# Side-chain swaps in a minibinder against a PqqD family protein

The target was a PqqD family protein from Streptomyces: MSSIGWCRHFSDPALEVAVRVRPTPGVVAAAVDADGCLELRADYVAGSGRFRCGPVGTAMWIVLRRHDGDAGIAADTLAKLWNTAPENARADLDIWVEEMRDAGLLCVQPAP

The starting minibinder was: PSLSELEEEIIEKLIKAMAEFFLKRRGKRNPKNPKPRKSPKPEDEDDEEARKRFRKLISASGPIIQLILNQ

Folding the sequences together gives this model.
């Protein structure tokens, strides 16, 4: 029986190891408005330190924060609550996280 | 910090509503309506009622939302 060659390759599981996605220091979640949009503020960025997520981003923020930045658990939670394929939920979360990192609102840390 | 069982249920309802209401609308949107009518379709009226329910859910959940944001 082939004991090794297959279990490491179909999606590179090593990339799932031990990262946490957390707010950049100085970023606060200020409010959720009546349309479900989250407002984030970054005190260290003058004039353009505000960011607004649509309702889907609000849900991602909430679930990610509830699970201490564990994107794997957050994606699985979203998939269950949204009744969608886990790989689709993870792809959507990854896109949103990259946008938030690009804006300086989230950072990826090695865990622990 | 942990949330009560009731608070967790409310959060789950919020997250489900955000996806069902906005993700499904985005996928169901008809971007190619070559003959727009002056009056909205009946489905548009049902969507407006669903949006009002969503806004009520958000408003009623304000204290729990704020608790989560402050974590």
């Amino acid at each position: 029986m082939s004991s090794i060659g297959w279990c490491r390759h179909f999606s590179d599981p090593a990339l799932e190891v031990a990262v946490r996605v957390r707010p950049t220091p100085g970023v606060v979640a200020a409010a959720v408005d009546a349309d479900g949009c989250l407002e984030l503020r970054a005190d260290y960025v003058a004039g353009s330190g505000r960011f607004r997520c649509g309702p889907v981003g609000t849900a991602m923020w909430i679930v990610l924060r509830r699970h201490d930045g564990d994107a794997g658990i957050a994606a699985d939670t979203l998939a269950k609550l949204w009744n969608t394929a886990p790989e689709n939920a993870r792809a959507d979360l990854d896109i949103w996280v990259e946008e938030m990192r690009d804006a300086g609102l989230l950072c990826v840390q090695p865990a622990p | 910090p942990s949330l009560s069982e009731l608070e967790e249920e409310i959060i789950e309802k919020l997250i489900k509503a955000m996806a069902e209401f906005f993700l499904k609308r985005r996928g169901k949107r008809n971007p190619k309506n070559p003959k727009p009518r002056k009056s909205p379709k009946p489905e548009d009226e049902d969507d407006e009622e669903a949006r009002k329910r969503f806004r009520k859910l958000i408003s009623a959940s304000g204290p729990i939302i704020q608790l989560i944001l402050n974590q």

All structures and binding outcomes here were computed rather than measured.

## I11A and I58V

Swapping in I11A and I58V left predicted binding about the same. On the binder's first helix, A11 still reached target R66. On the second, the shorter V58 let go of target A34, while binder L14 and I15 picked up target I62, perhaps compensating. The starting sequence remained the working design.

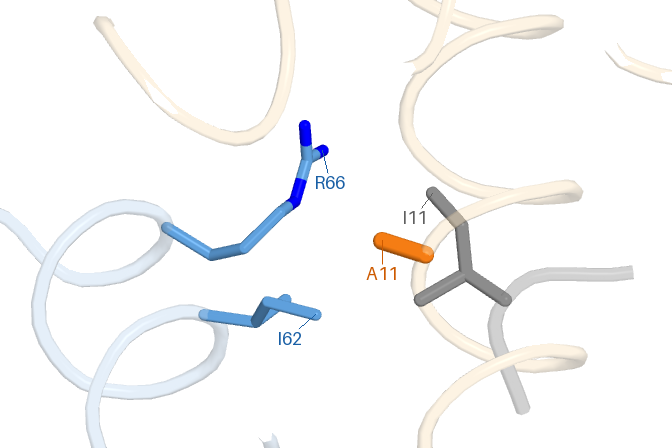
I11A beside target I62 and R66, with the old side chain gray, the new one orange and target residues blue. Here and below, any dashes link polar atoms that lie close in one sampled model; the text goes by what most predictions agree on, which may be fewer bonds.

## I15W and F54L

I15W with F54L made a poorer predicted binder. I15 had nestled among target A59, V63, L81 and W82, and F54 had rested against target D35 and G36. The design could not be placed reliably, so crowding by the bulky tryptophan was only a plausible explanation.

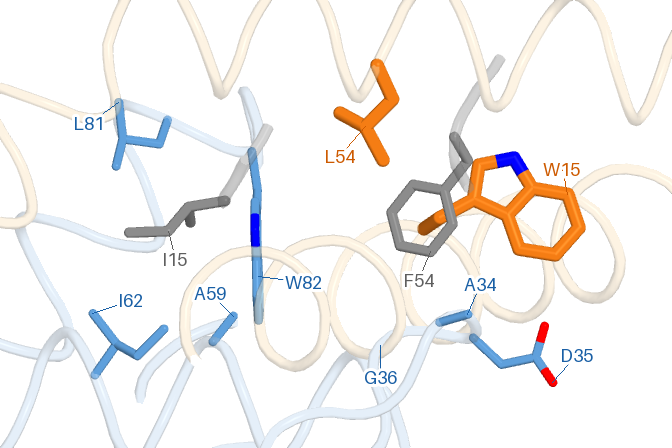
I15W and F54L laid onto the earlier design's pose, near target D35, G36, A59, L81 and W82.

## F54I and L69I

The design carrying F54I and L69I was predicted to bind better. On the second helix, I54 kept target G36 but left D35. I69 retained leucine's contacts with target A29, A31, V32 and L38 and added a backbone hydrogen bond to target W61. Binder E7 also gained a salt bridge to target R66, suggesting that the helices had settled differently. Both swaps entered the working design.

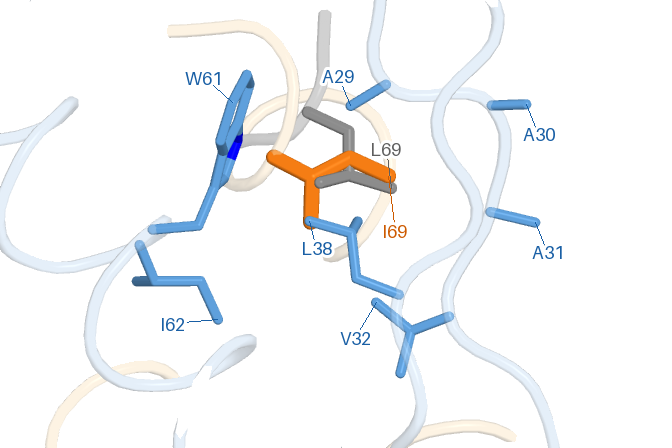
L69I among target A29, A31, V32, L38 and W61.

## I11M and I69L

Pairing I11M with the reversal I69L made little difference to predicted binding. M11 met target I62 and R66 as isoleucine had. L69 kept its hydrophobic neighbors but lost the bond to target W61, hinting that this bond alone did not explain the previous gain. Neither swap was kept.

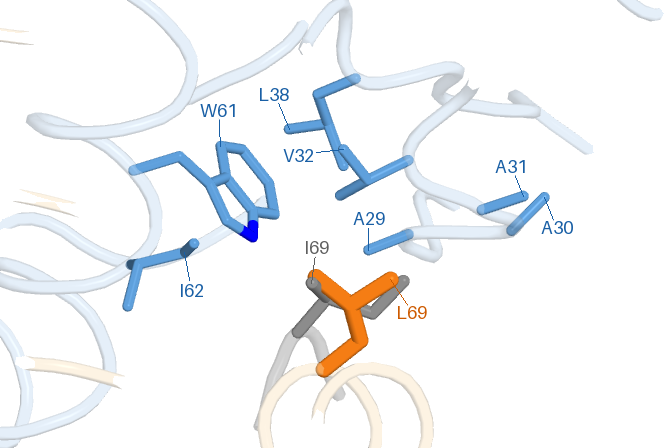
I69L beside target A29, A31, V32, L38 and W61.

## F21Y and I54F

With F21Y and I54F, the design was predicted to bind worse. Binder F21 had lain against target P55, but the more polar tyrosine found no lasting partner, and binder F22 shifted from target W82 and T84 toward P55. The restored F54 added target A34 and D35, apparently without rescuing the fit.

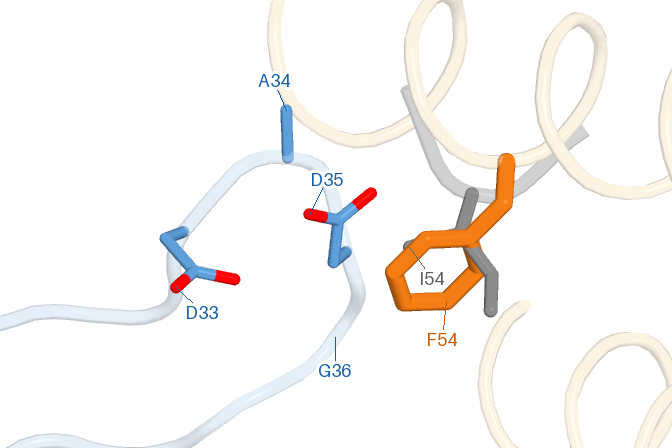
I54F next to target A34, D35 and G36.

## F21D and F22L

F21D and F22L together gave a poorer predicted binder. D21 left target P55 and only grazed V56, while L22 held target V56 and W82 but fell short of T84 and D92. Trading aromatic rings for a charge and a smaller side chain probably left this patch less well covered.

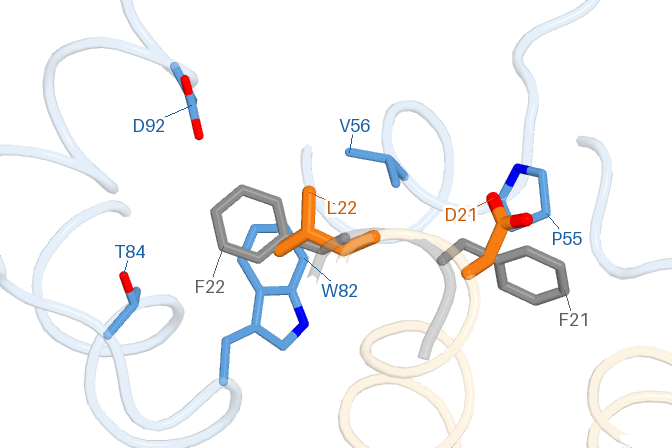
F21D and F22L facing target P55, V56, W82, T84 and D92.

## I58N and I69V

After I58N and I69V, the design was predicted to bind far worse. Binder I58 had touched target V32 and D33, and I69 had sat against the target's hydrophobic strand residues. No trustworthy placement emerged to explain the drop, though polar asparagine and shorter valine both offered less nonpolar surface.

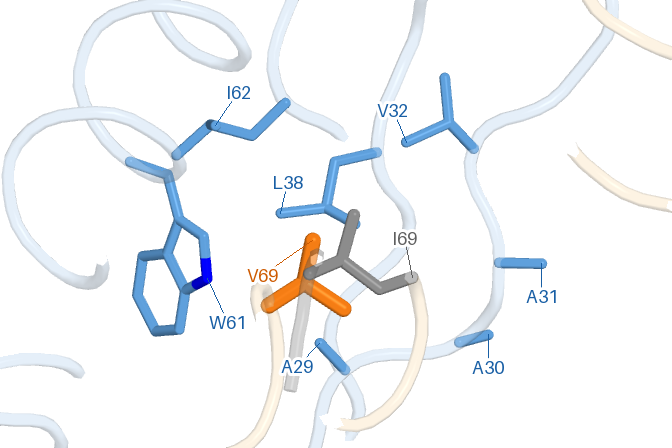
I69V with target A29, A31, V32, L38 and W61.

## I15V and I58V

I15V plus I58V produced a better predicted binder and became part of the working design. V15 stayed among target A59, V63, L81 and W82, giving up I62 and a backbone hydrogen bond to W82. V58 only brushed target V32 and D33. These thinner contacts did not explain the gain, though smaller side chains may have eased a tight fit.

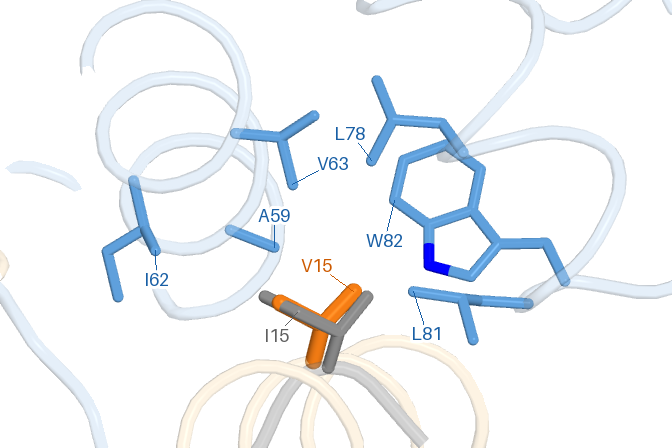
I15V amid target A59, I62, V63, L81 and W82.

## A19L and I68E

Combining A19L with I68E made a far poorer predicted binder. Binder A19 had sat against target W82, and binder I68 against target I62. The new complex was too uncertain to read, but leucine could have crowded the tryptophan, or glutamate could have put a charge against nonpolar surface.

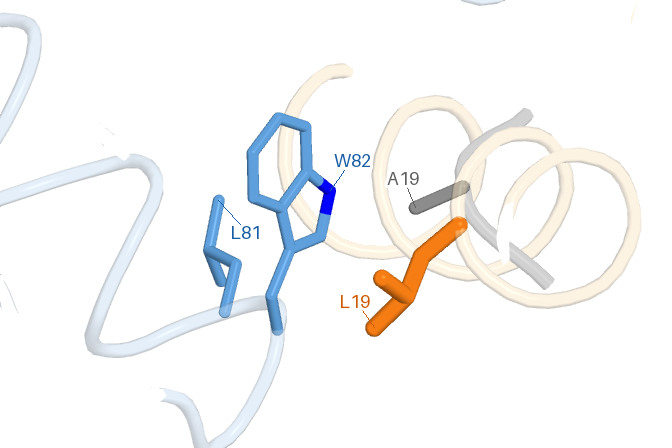
A19L near target L81 and W82.

## E7W and R55H

The E7W and R55H design was predicted to bind worse. Tryptophan gave up binder E7's salt bridge to target R66 and found nothing stable in return. H55 still touched target A34, as arginine had, which made the swap at position 7 the likelier cause.

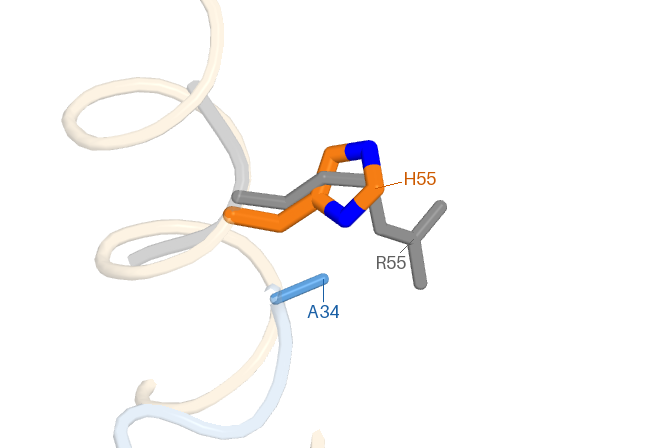
R55H beside target A34.

## I11A and I69V

I11A and I69V yielded about as good a predicted binder as the working design, which stayed unchanged. A11 kept target R66 but lost I62. V69 lost target A31 and V32, yet held A29, L38, I62 and the backbone bond to W61. This tolerance cast suspicion on I58N in the earlier pairing, although the surrounding sequence differed.

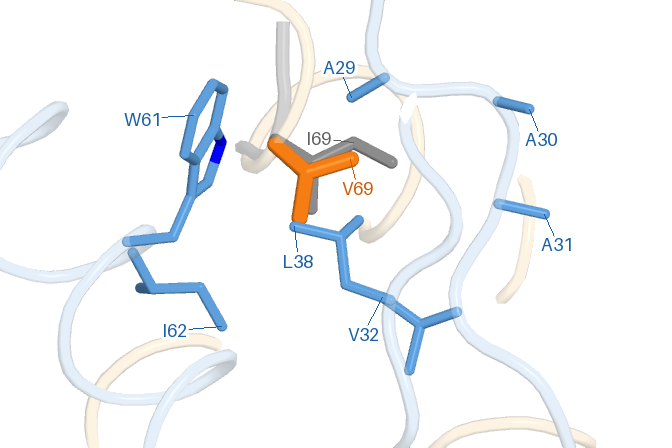
I69V against target A29, L38, W61 and I62.

## Q66M and Q71E

Near the binder's C-terminus, Q66M and Q71E led to a poorer predicted binder. Q66 had hydrogen-bonded to the backbone of target A30, which methionine's side chain could not do. E71 kept its backbone bond to target R65 and formed a salt bridge with R66, so even a new charge pair did not guarantee a gain.

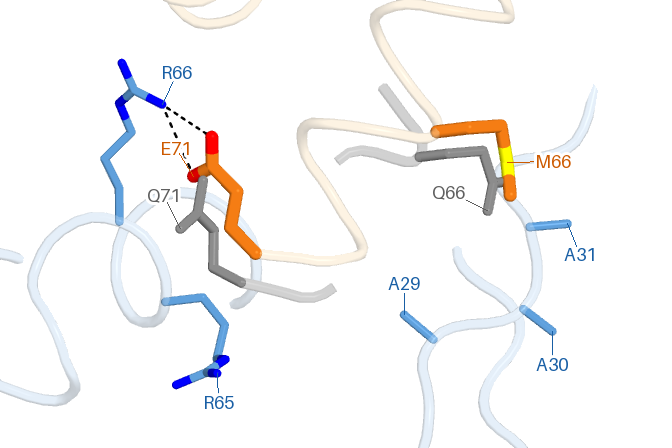
Q66M and Q71E with target A30, A31, R65 and R66.

## E8T and F22Y

With E8T and F22Y, the design was predicted to bind better. T8 replaced a salt bridge to target R66 with a hydrogen bond. F22 had by then touched only target V56, whereas Y22 also reached W82, T84 and D92, hydrogen-bonding to the last. Nearby, binder R26 bonded to target N88 and binder R29 paired with target D92.

Tyrosine seemed to suit a patch where nonpolar surface bordered an acid, though its effect was not isolated. The working design took both swaps.

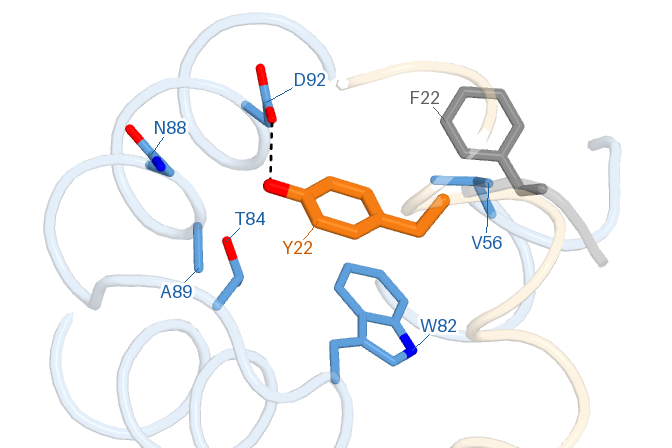
F22Y among target V56, W82, T84, N88 and D92.

## L14F and S59N

L14F with S59N was a far poorer predicted binder. L14 had only skimmed target I62, while F14 pressed against target G36, T58 and I62. Binder position 59 had no consistent partner either way. The ring may have displaced useful neighbors, since binder M18 lost target T58, and binder R25 and R26 lost their contact with target V56 and bond to N88, respectively.

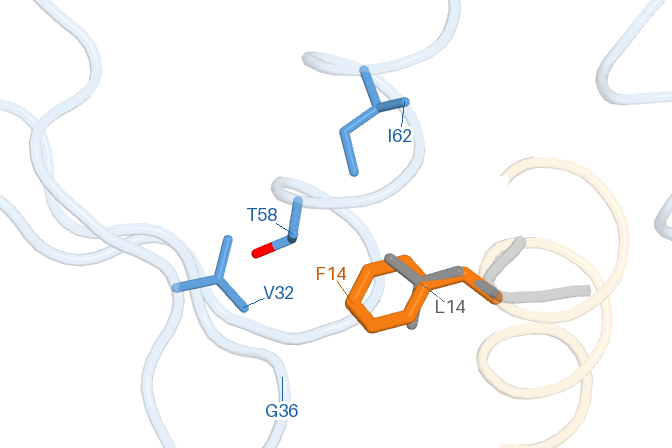
L14F near target V32, G36, T58 and I62.

## I11A and M18A

Trimming side chains through I11A and M18A left predicted binding roughly level. M18 had spanned target G36, P55, T58 and A59, but alanine kept only P55. A11 again lost target I62, which binder L14 took up. The contacts did not explain why so much could be spared, and neither swap was carried forward.

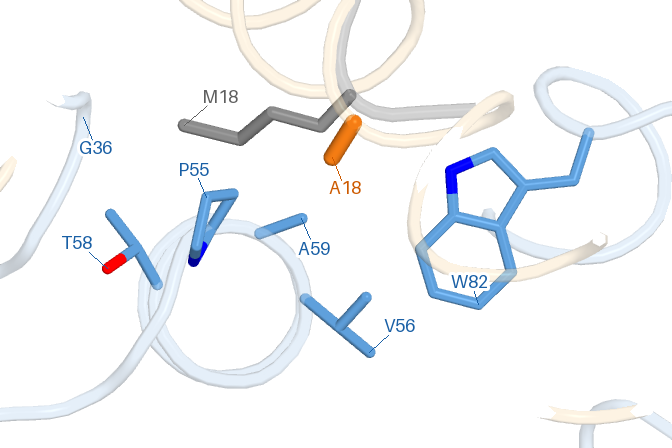
M18A facing target G36, P55, T58 and A59.

## Y22S and Q71S

The design with Y22S and Q71S was predicted to bind much worse. Small S22 lost target W82, T84 and D92 and scarcely reached V56. S71 preserved the backbone bond to target R65 but released R66. Either loss of reach could have contributed.

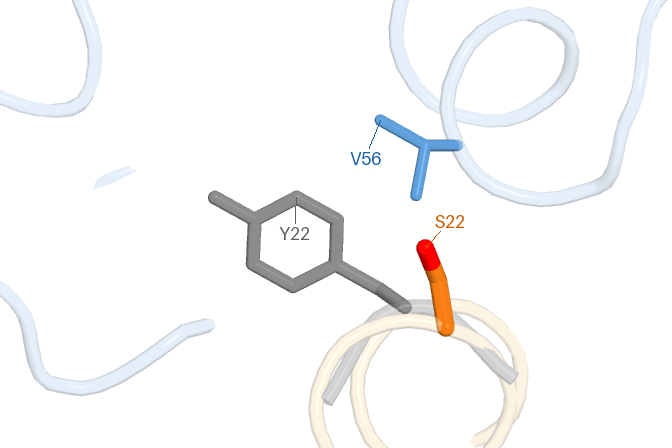
Y22S near target V56, with the old binder laid onto the new pose.

## A19Q and Y22F

A19Q alongside Y22F gave a much poorer predicted binder. Q19 stayed against target W82 and added a hydrogen bond to its backbone, but F22, lacking the hydroxyl, retained only target V56. Binder I68 and I69 also lost target I62. The result fitted a role for tyrosine's bond to target D92, although the larger residue at 19 might have shifted the binder too.

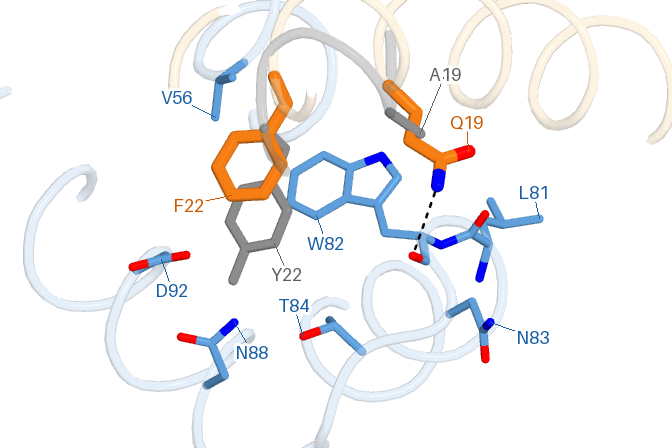
A19Q and Y22F with target V56, W82, T84 and D92.

## The final design

The best design carried E8T, I15V, F22Y, F54I, I58V and L69I. It was a far better predicted binder than the start, with a confidently modelled interface.

Its sequence was: PSLSELETEIIEKLVKAMAEFYLKRRGKRNPKNPKPRKSPKPEDEDDEEARKRIRKLVSASGPIIQLIINQ

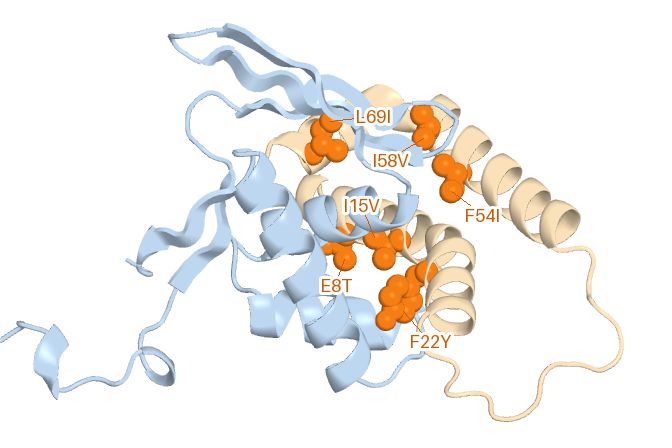
The whole final complex, with the target pale blue, the binder pale orange and side chains that differ from the start as orange spheres.

## What this target wants from a binder

Because swaps came in pairs, preferences at single positions remained inferences. On the binder's first helix, the predictions favored compact nonpolar residues at 15 and 19 against target W82, phenylalanine at 21 against target P55, and tyrosine at 22 reaching from target V56 to D92. Polar partners flanked this core, with binder R26 and R29 by target D92, and binder E7 and T8 by target R66.

On the second helix, they favored branched hydrophobic residues at 54, 58, 68 and 69, the last lying against the target's strands, and glutamine at 66 to bond with the backbone of target A30. Binder positions 11 and 18 were forgiving, and 69 accepted isoleucine, leucine or valine.

The predictions discouraged designs with added bulk at binder positions 14, 15 or 19, acids at 21 or 68, asparagine at 58, or replacements that removed the polar bonds made by E7, Y22 and Q66.